A nanobody at the surface of a response regulator

The starting design is a nanobody of 117 residues, modelled lying against a mostly helical surface of its target, a response regulator.

Target sequence: MPYRVLIVEDEIIVATEIEYVIEEMGYESVGIAADQKSALAHATQADIALVDLNLRDGPTGINIGKILAQTHGVTVAFLTANPSQLGDGVAGALGVMPKPATERDIRELMEYAAARRRAADARPPRRLRAFSSNDASLA

Starting nanobody: QVQLQESGGGLVEAGGSLRLSCLGSGLTSGLLFMGWFRQAPGKEREFVASIRGTGDRTNYADSVKGRFTISRDNAKNTVYLQMSSLKPEDTAVYYCAGHRLFEDVVWGQGTQVTVSS

Modelled complex:
Amino acid sequence: MPYRVLIVEDEIIVATEIEYVIEEMGYESVGIAADQKSALAHATQADIALVDLNLRDGPTGINIGKILAQTHGVTVAFLTANPSQLGDGVAGALGVMPKPATERDIRELMEYAAARRRAADARPPRRLRAFSSNDASLA
Amino acid sequence: QVQLQESGGGLVEAGGSLRLSCLGSGLTSGLLFMGWFRQAPGKEREFVASIRGTGDRTNYADSVKGRFTISRDNAKNTVYLQMSSLKPEDTAVYYCAGHRLFEDVVWGQGTQVTVSS
Repeated sequence: MPYRVLIVEDEIIVATEIEYVIEEMGYESVGIAADQKSALAHATQADIALVDLNLRDGPTGINIGKILAQTHGVTVAFLTANPSQLGDGVAGALGVMPKPATERDIRELMEYAAARRRAADARPPRRLRAFSSNDASLA
Repeated sequence: QVQLQESGGGLVEAGGSLRLSCLGSGLTSGLLFMGWFRQAPGKEREFVASIRGTGDRTNYADSVKGRFTISRDNAKNTVYLQMSSLKPEDTAVYYCAGHRLFEDVVWGQGTQVTVSS
């Protein structure tokens, strides 16, 4: 069964590009969520989430990522134009990659996320600022 | 080059219906996304509805869900926006958009929709 991917992104063109790439890689799209309510409605159906910080309901992405990773065991990576807003990181999340992201960036991020879910050895992508917390996403 | 032309705008009473069309010409193969955005006077352009490539994936802004339907006729290279239960706040210039993966968005010229109370 392919990993199920939630895309949390309020810019529909960006979200559609990400959805296309992950589907071409063989993953299943759970959907595109543009705000916290919609994102959390999909939490139990997702294995991996790609999360932007600034969404239709404001800068709710950090909280979305925390809940998905820490409460639901979702493998979370942030993808945002403002990576510095995450400071030293979010416990349980993999890291943050700056936008704009290329197709290659998205593919590399997904390979890393999948490897981390399998507890396989993998190097983070060069464009991913990996968070020093290895505990929640590996547990 | 892809070119997009909207049609079907006009004046309609609140509660009424209208169908917009977007005709694509040029190299339409490889367009990932076709859709509709709208811009009311003094406001930012906002997403309305989209349809992915082959027509099997649609997305809608919350403000239009249940009222608008996007569809595509691949043989005619045309995307439709069926609008129903129109409200004065739907008044805007409606733009068709086409998007090839990781390239700039192609915009049409726009068509005015005016919903009177």

Both the structures and the binding outcomes here are computational estimates, and none has been measured. Numbering runs sequentially along each chain, rather than by an antibody scheme.

The nanobody's Leu32 and Phe33, in CDR1, cover the target from Ile12 to Tyr20. In CDR2, its Arg52 and Arg57 form salt bridges with target Glu19 and Glu23, while CDR3 gathers around target Glu17. Each variant is compared with the best design so far, the reference, which is initially this one.

We begin in CDR3 with p.Phe102Arg. The phenylalanine lies against target Glu17, Val21, Thr102, Glu103 and Ile106, and its backbone hydrogen-bonds to Glu17. This variant's engagement with the target likely fades, so the reference stays. Arginine keeps only a salt bridge with target Glu103, apparently a poor exchange for the ring's packing and the backbone bond.

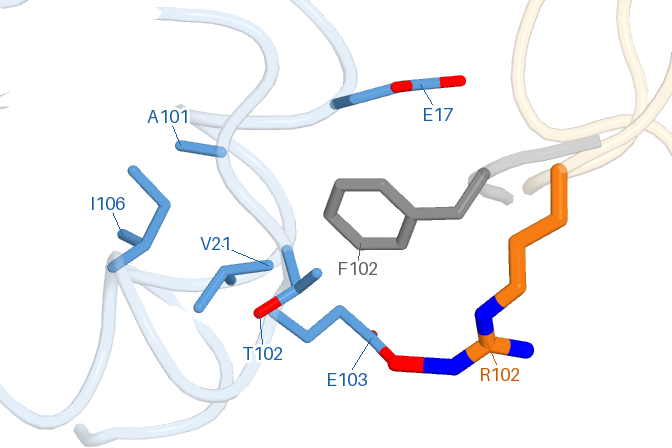
The replacement p.Phe102Arg near target Glu17, Val21, Glu103 and Ile106, with the old side chain gray, the new one orange and target residues blue. Dashes in these pictures mark polar contacts in a single prediction; the text follows the consensus of the predictions, so the two can differ.

Next, p.Gly55Asn, p.Asp56Gly and p.Arg57Lys come together in CDR2. Of the old residues, only Arg57 holds the target steadily, through Glu19 and Glu23. Relative to the reference, the trio is predicted to favor complex formation, and all three are carried forward. Lys57 keeps the salt bridges, Asn55 grazes target Glu23 and Gly56 makes no lasting contact. Shedding a negative charge near an acidic surface may help, but no replacement can claim the credit alone.

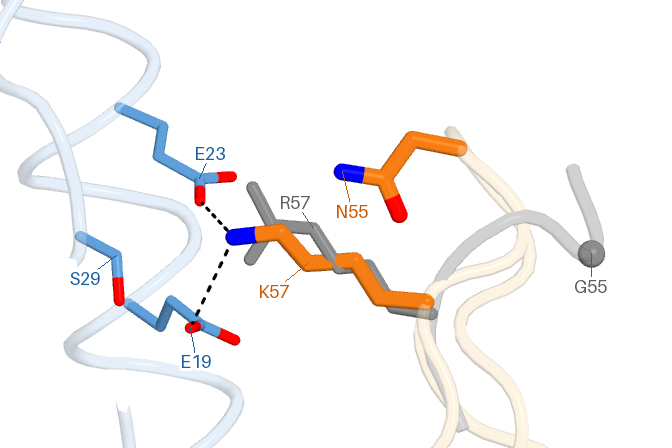
The replacements p.Arg57Lys and p.Gly55Asn with target Glu19, Glu23 and Ser29.

In the same loop, p.Arg52Ala removes a side chain that pairs with target Glu19 and Glu23 and leans on Tyr20. The computed verdict is a greatly impaired binder, and Arg52 stays. Alanine has no stable contact with the target, presumably because it offers neither charge nor reach.

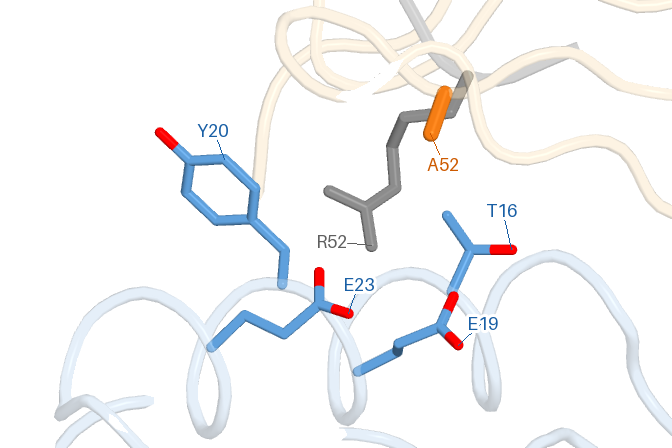
The replacement p.Arg52Ala with target Thr16, Glu19, Tyr20 and Glu23.

Now we combine p.Ser50Val, p.Asn55Asp and p.Phe102Trp. In CDR2, Ser50 brushes target Ile12 and Asn55 brushes Glu23, while Phe102 occupies the patch around target Val21. The predicted effect on binding is negative, and none is kept. Tryptophan preserves the phenylalanine's contacts, valine lightly meets target Ile12 and Thr16, and Asp55 loses touch with Glu23. The nanobody's Leu32 also loses target Thr16, and its Phe33 loses Ile12. CDR1 may be displaced, though we cannot single out a cause.

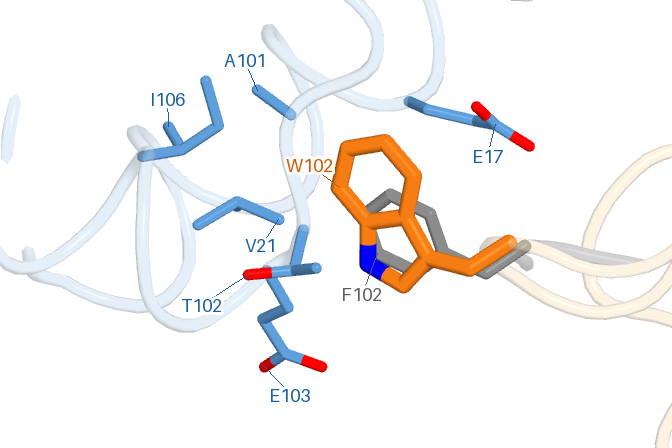
The replacement p.Phe102Trp with target Glu17, Val21, Thr102, Glu103 and Ile106.

With p.Ser50Asp, only the serine at the edge of target Ile12 changes. Engagement likely fades sharply, and the serine stays. Aspartate just reaches target Ile12 and Thr16, and the same CDR1 contacts disappear as in the valine variant. This suggests little room at position 50, and a charge beside isoleucine probably adds to the cost.

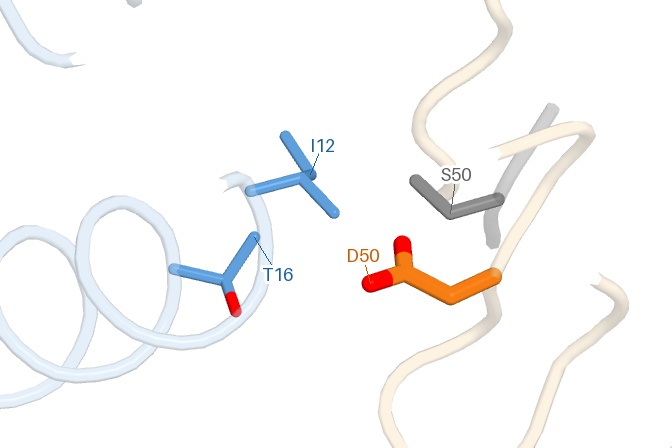
The replacement p.Ser50Asp with target Ile12 and Thr16.

Then p.Arg52Lys puts another basic residue where arginine meets target Glu19, Glu23 and Tyr20. It seems, in the model, to strongly disfavor complex formation, and is dropped. Lysine retains the salt bridges but loses Tyr20. Charge alone appears insufficient, perhaps because arginine's flat guanidinium group can also lie against an aromatic ring.

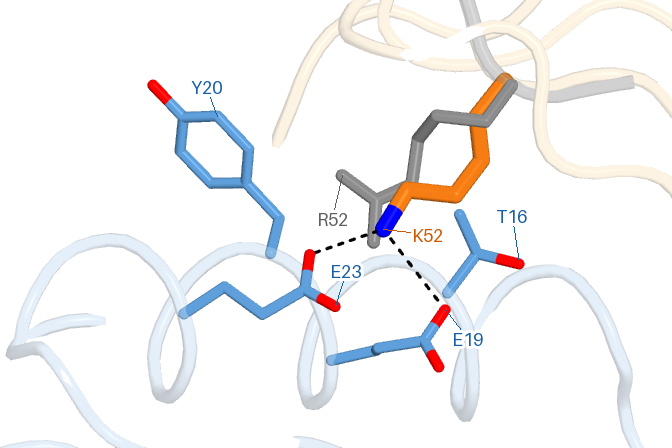
The replacement p.Arg52Lys with target Thr16, Glu19, Tyr20 and Glu23.

At the end of CDR3, p.Val105Gln alters a residue resting on target Ile13. The prediction is an impaired binder, so valine remains. Glutamine still meets Ile13, but the nanobody's Phe33 loses target Ile12. A longer, polar side chain may unsettle this hydrophobic cluster.

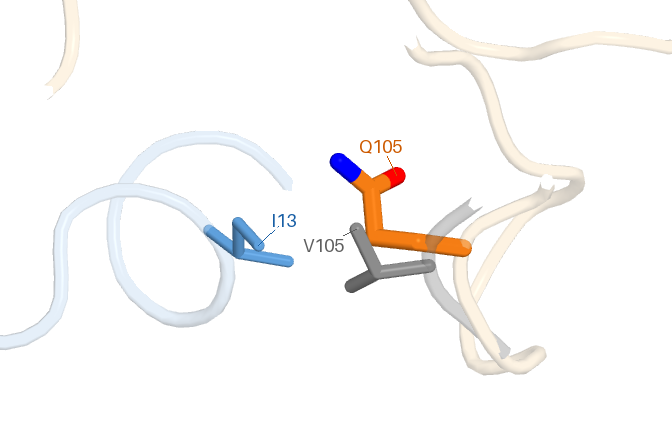
The replacement p.Val105Gln with target Ile13.

With p.Arg52His, a ring takes the place of the arginine spanning target Glu19, Tyr20 and Glu23. The computed effect on binding is strongly negative, and the reference stands. The complex cannot be modelled reliably, so we have no new contacts to read. Histidine, shorter and mostly uncharged, is plausibly a poor partner for the glutamates.

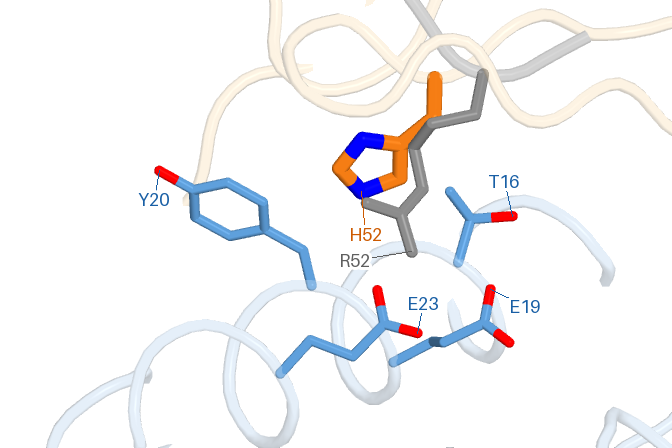
The replacement p.Arg52His with target Thr16, Glu19, Tyr20 and Glu23.

Nearby in CDR2, p.Thr54Asp changes a threonine that only skims target Tyr20. Engagement likely intensifies, and this variant becomes the reference. Aspartate settles more fully against Tyr20, and the nanobody's framework Asp62 is no longer close to the like charge of target Asp35. Either shift could contribute.

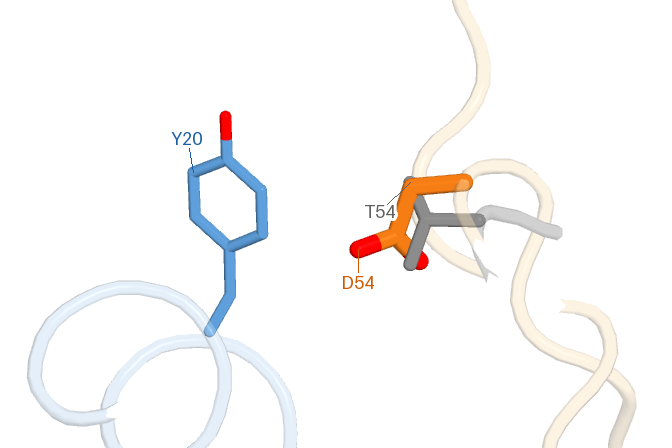
The replacement p.Thr54Asp with target Tyr20.

Next, p.Lys57Arg restores the original residue where lysine pairs with target Glu19 and Glu23. It is predicted to leave complex formation essentially unaffected, and Lys57 stays. Arginine keeps the salt bridges and adds packing against Glu19, while the nanobody's Leu32 loses target Glu17. Either basic residue seems to serve, which hints that the earlier gain owes more to positions 55 and 56.

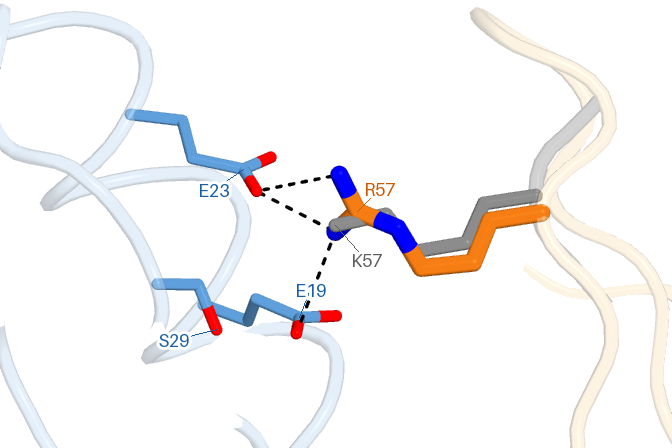
The replacement p.Lys57Arg with target Glu19, Glu23 and Ser29.

In CDR3, p.Arg100Lys exchanges a residue in glancing contact with target Glu17. The computed verdict is a roughly equivalent binder, and the reference is unchanged. Lysine has no persistent contact, and the nanobody's Asp62 again approaches target Asp35. Position 100 appears peripheral, and that pairing of like charges seems to cost little.

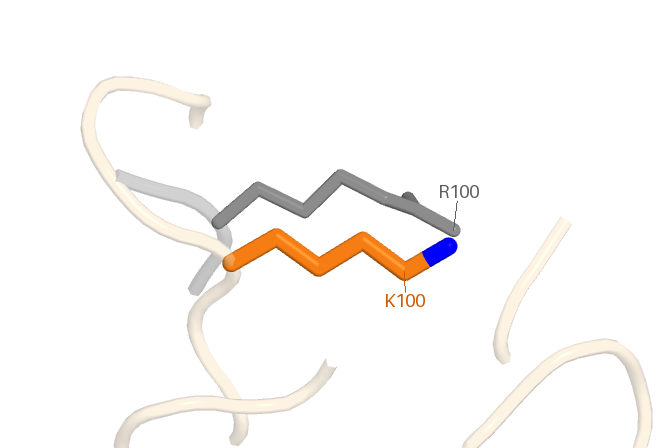
The replacement p.Arg100Lys, with no target residue near enough to be drawn.

We revisit p.Arg52Lys with Asp54 in place, where the arginine now touches target Thr16 as well as Tyr20, Glu19 and Glu23. The predicted effect on binding is strongly negative, and arginine stays. Lysine holds Thr16 and the salt bridges but again loses Tyr20, while the nanobody's Leu32 loses target Glu17 and its Asp62 nears target Asp35. The repeated loss of Tyr20 supports the idea that arginine's shape matters.

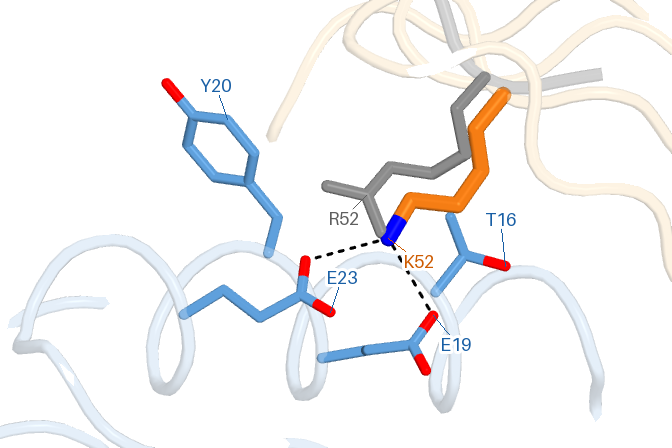
The replacement p.Arg52Lys in the Asp54 design, with target Thr16, Glu19, Tyr20 and Glu23.

In CDR1, p.Leu32Phe enlarges the residue nestled among target Thr16, Glu17 and Tyr20. Engagement likely weakens, so leucine is retained. Phenylalanine keeps Thr16 and Tyr20 but misses Glu17, suggesting that a rigid ring follows this helix less well than a branched chain does.

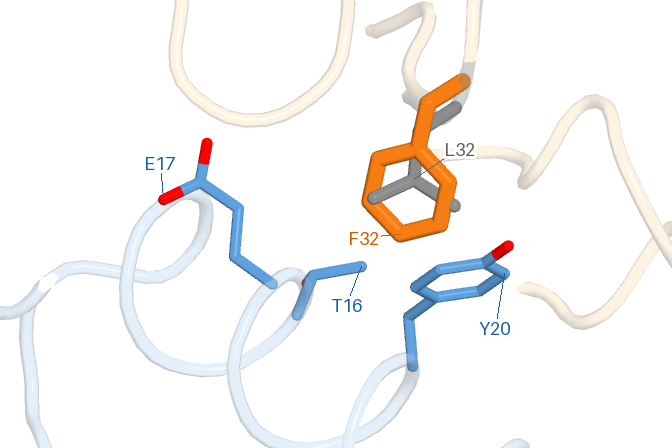
The replacement p.Leu32Phe with target Thr16, Glu17 and Tyr20.

Now p.Phe33Ile, p.Lys57Tyr and p.His99Tyr change all three loops. Phe33 covers target Ile12, Ile13 and Thr16, and Lys57 pairs with Glu19 and Glu23. His99 touches target Ile13 and Glu17 and hydrogen-bonds to the latter. The combination is predicted to strongly disfavor complex formation and is set aside. No dependable arrangement of the complex emerges. Lost aromatic cover, lost charge or added bulk could each be responsible.

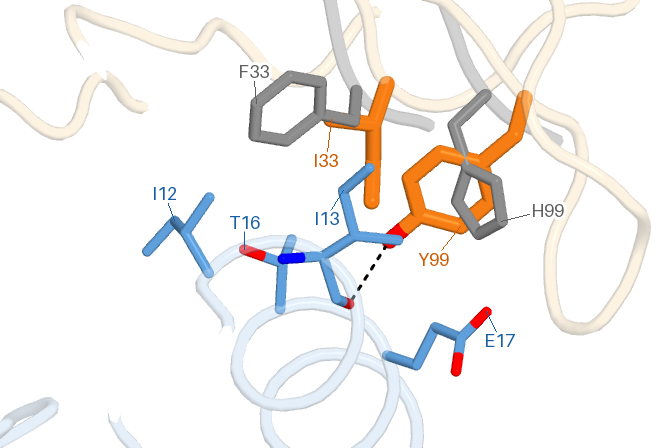
The replacements p.Phe33Ile and p.His99Tyr with target Ile12, Ile13, Thr16 and Glu17.

On its own, p.His99Asn changes that histidine, which lies against target Ile13 and shares a hydrogen bond with Glu17. The computed verdict is an improved binder, and it becomes the reference. Asparagine keeps the hydrogen bond and gives up the packing. A compact amide may make the bond with less crowding, though the contacts alone do not explain the gain.

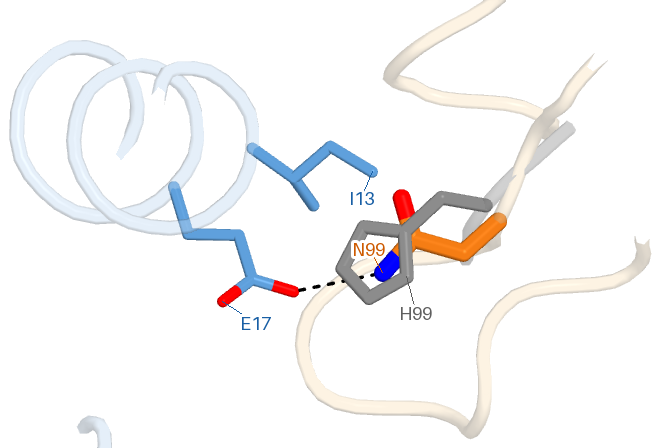
The replacement p.His99Asn with target Ile13 and Glu17.

Then come p.Thr28Ile, p.Asp54Asn and p.Glu103Gly. The nanobody's Thr28, in CDR1, has no regular partner, its Asp54 rests on target Tyr20, and its Glu103, in CDR3, grazes target Glu17. The predicted effect on binding is about neutral, and none is adopted. The new residues reproduce the old contacts. Position 54 may therefore not need a charge, although these replacements could offset one another.

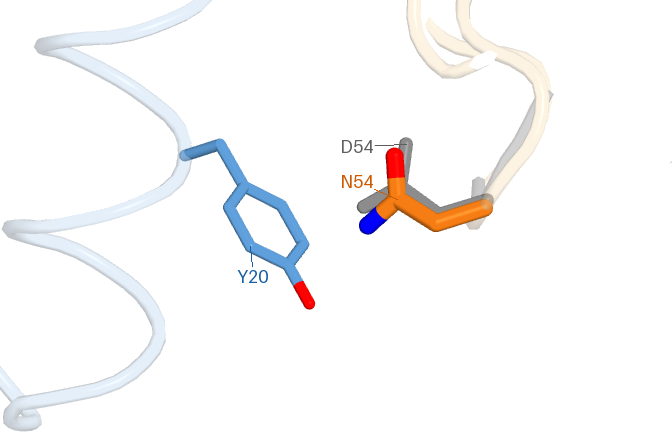
The replacement p.Asp54Asn with target Tyr20.

With p.Phe102Tyr, we add a hydroxyl to the ring that meets target Glu17, Val21, Thr102, Glu103 and Ile106. Engagement likely remains about steady, and phenylalanine stays. Tyrosine loses target Thr102 and Ile106 but keeps the rest, including the backbone hydrogen bond to Glu17. That retained core is apparently enough.

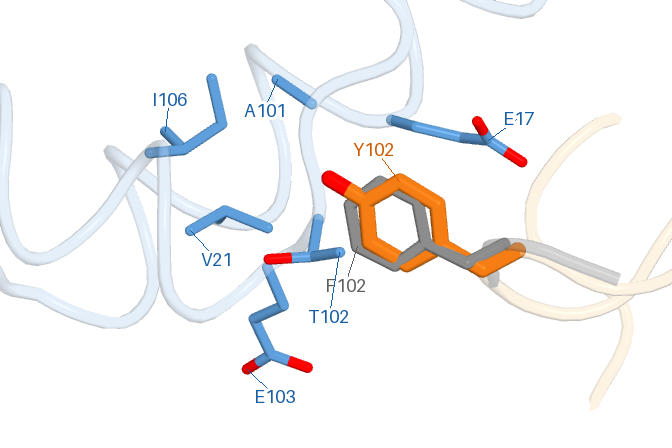
The replacement p.Phe102Tyr with target Glu17, Val21, Thr102, Glu103 and Ile106.

The best design overall carries p.Thr54Asp, p.Gly55Asn, p.Asp56Gly, p.Arg57Lys and p.His99Asn. It is predicted to bind far better than the starting nanobody, with a confidently modelled interface.

Final nanobody: QVQLQESGGGLVEAGGSLRLSCLGSGLTSGLLFMGWFRQAPGKEREFVASIRGDNGKTNYADSVKGRFTISRDNAKNTVYLQMSSLKPEDTAVYYCAGNRLFEDVVWGQGTQVTVSS

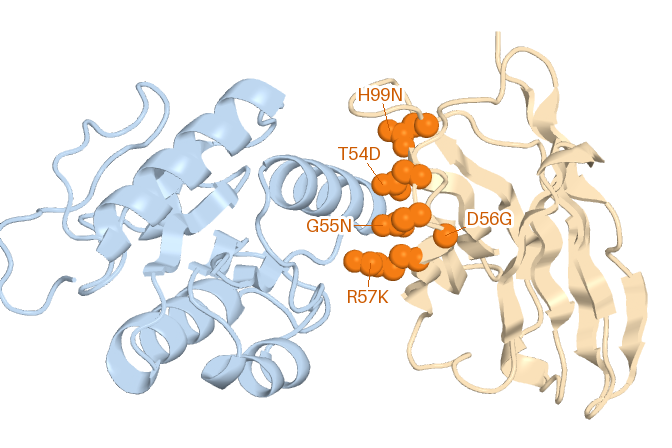
The whole final complex, with the target pale blue, the nanobody pale orange and side chains that differ from the start as orange spheres.

So what does this target want? At its Glu19, Glu23 and Tyr20, the predictions favor a binder with arginine at position 52, supplying both charge and packing, supported by lysine or arginine at 57 and aspartate, or possibly asparagine, at 54. At target Glu17, they favor asparagine at 99 as a small hydrogen-bonding partner, with Leu32 and Leu101 alongside. Phenylalanine or tyrosine at 102 adds a backbone bond to that glutamate and covers target Val21. Target Ile12 and Ile13 sit under the binder's hydrophobic Phe33, Phe37, Phe47 and Val105, while its Asp62 pairs with target Arg56.

The predictions argue against alanine, histidine or even lysine at binder position 52, and against aspartate in place of the small serine at 50. They also disfavor phenylalanine at 32, arginine at 102 and glutamine at 105.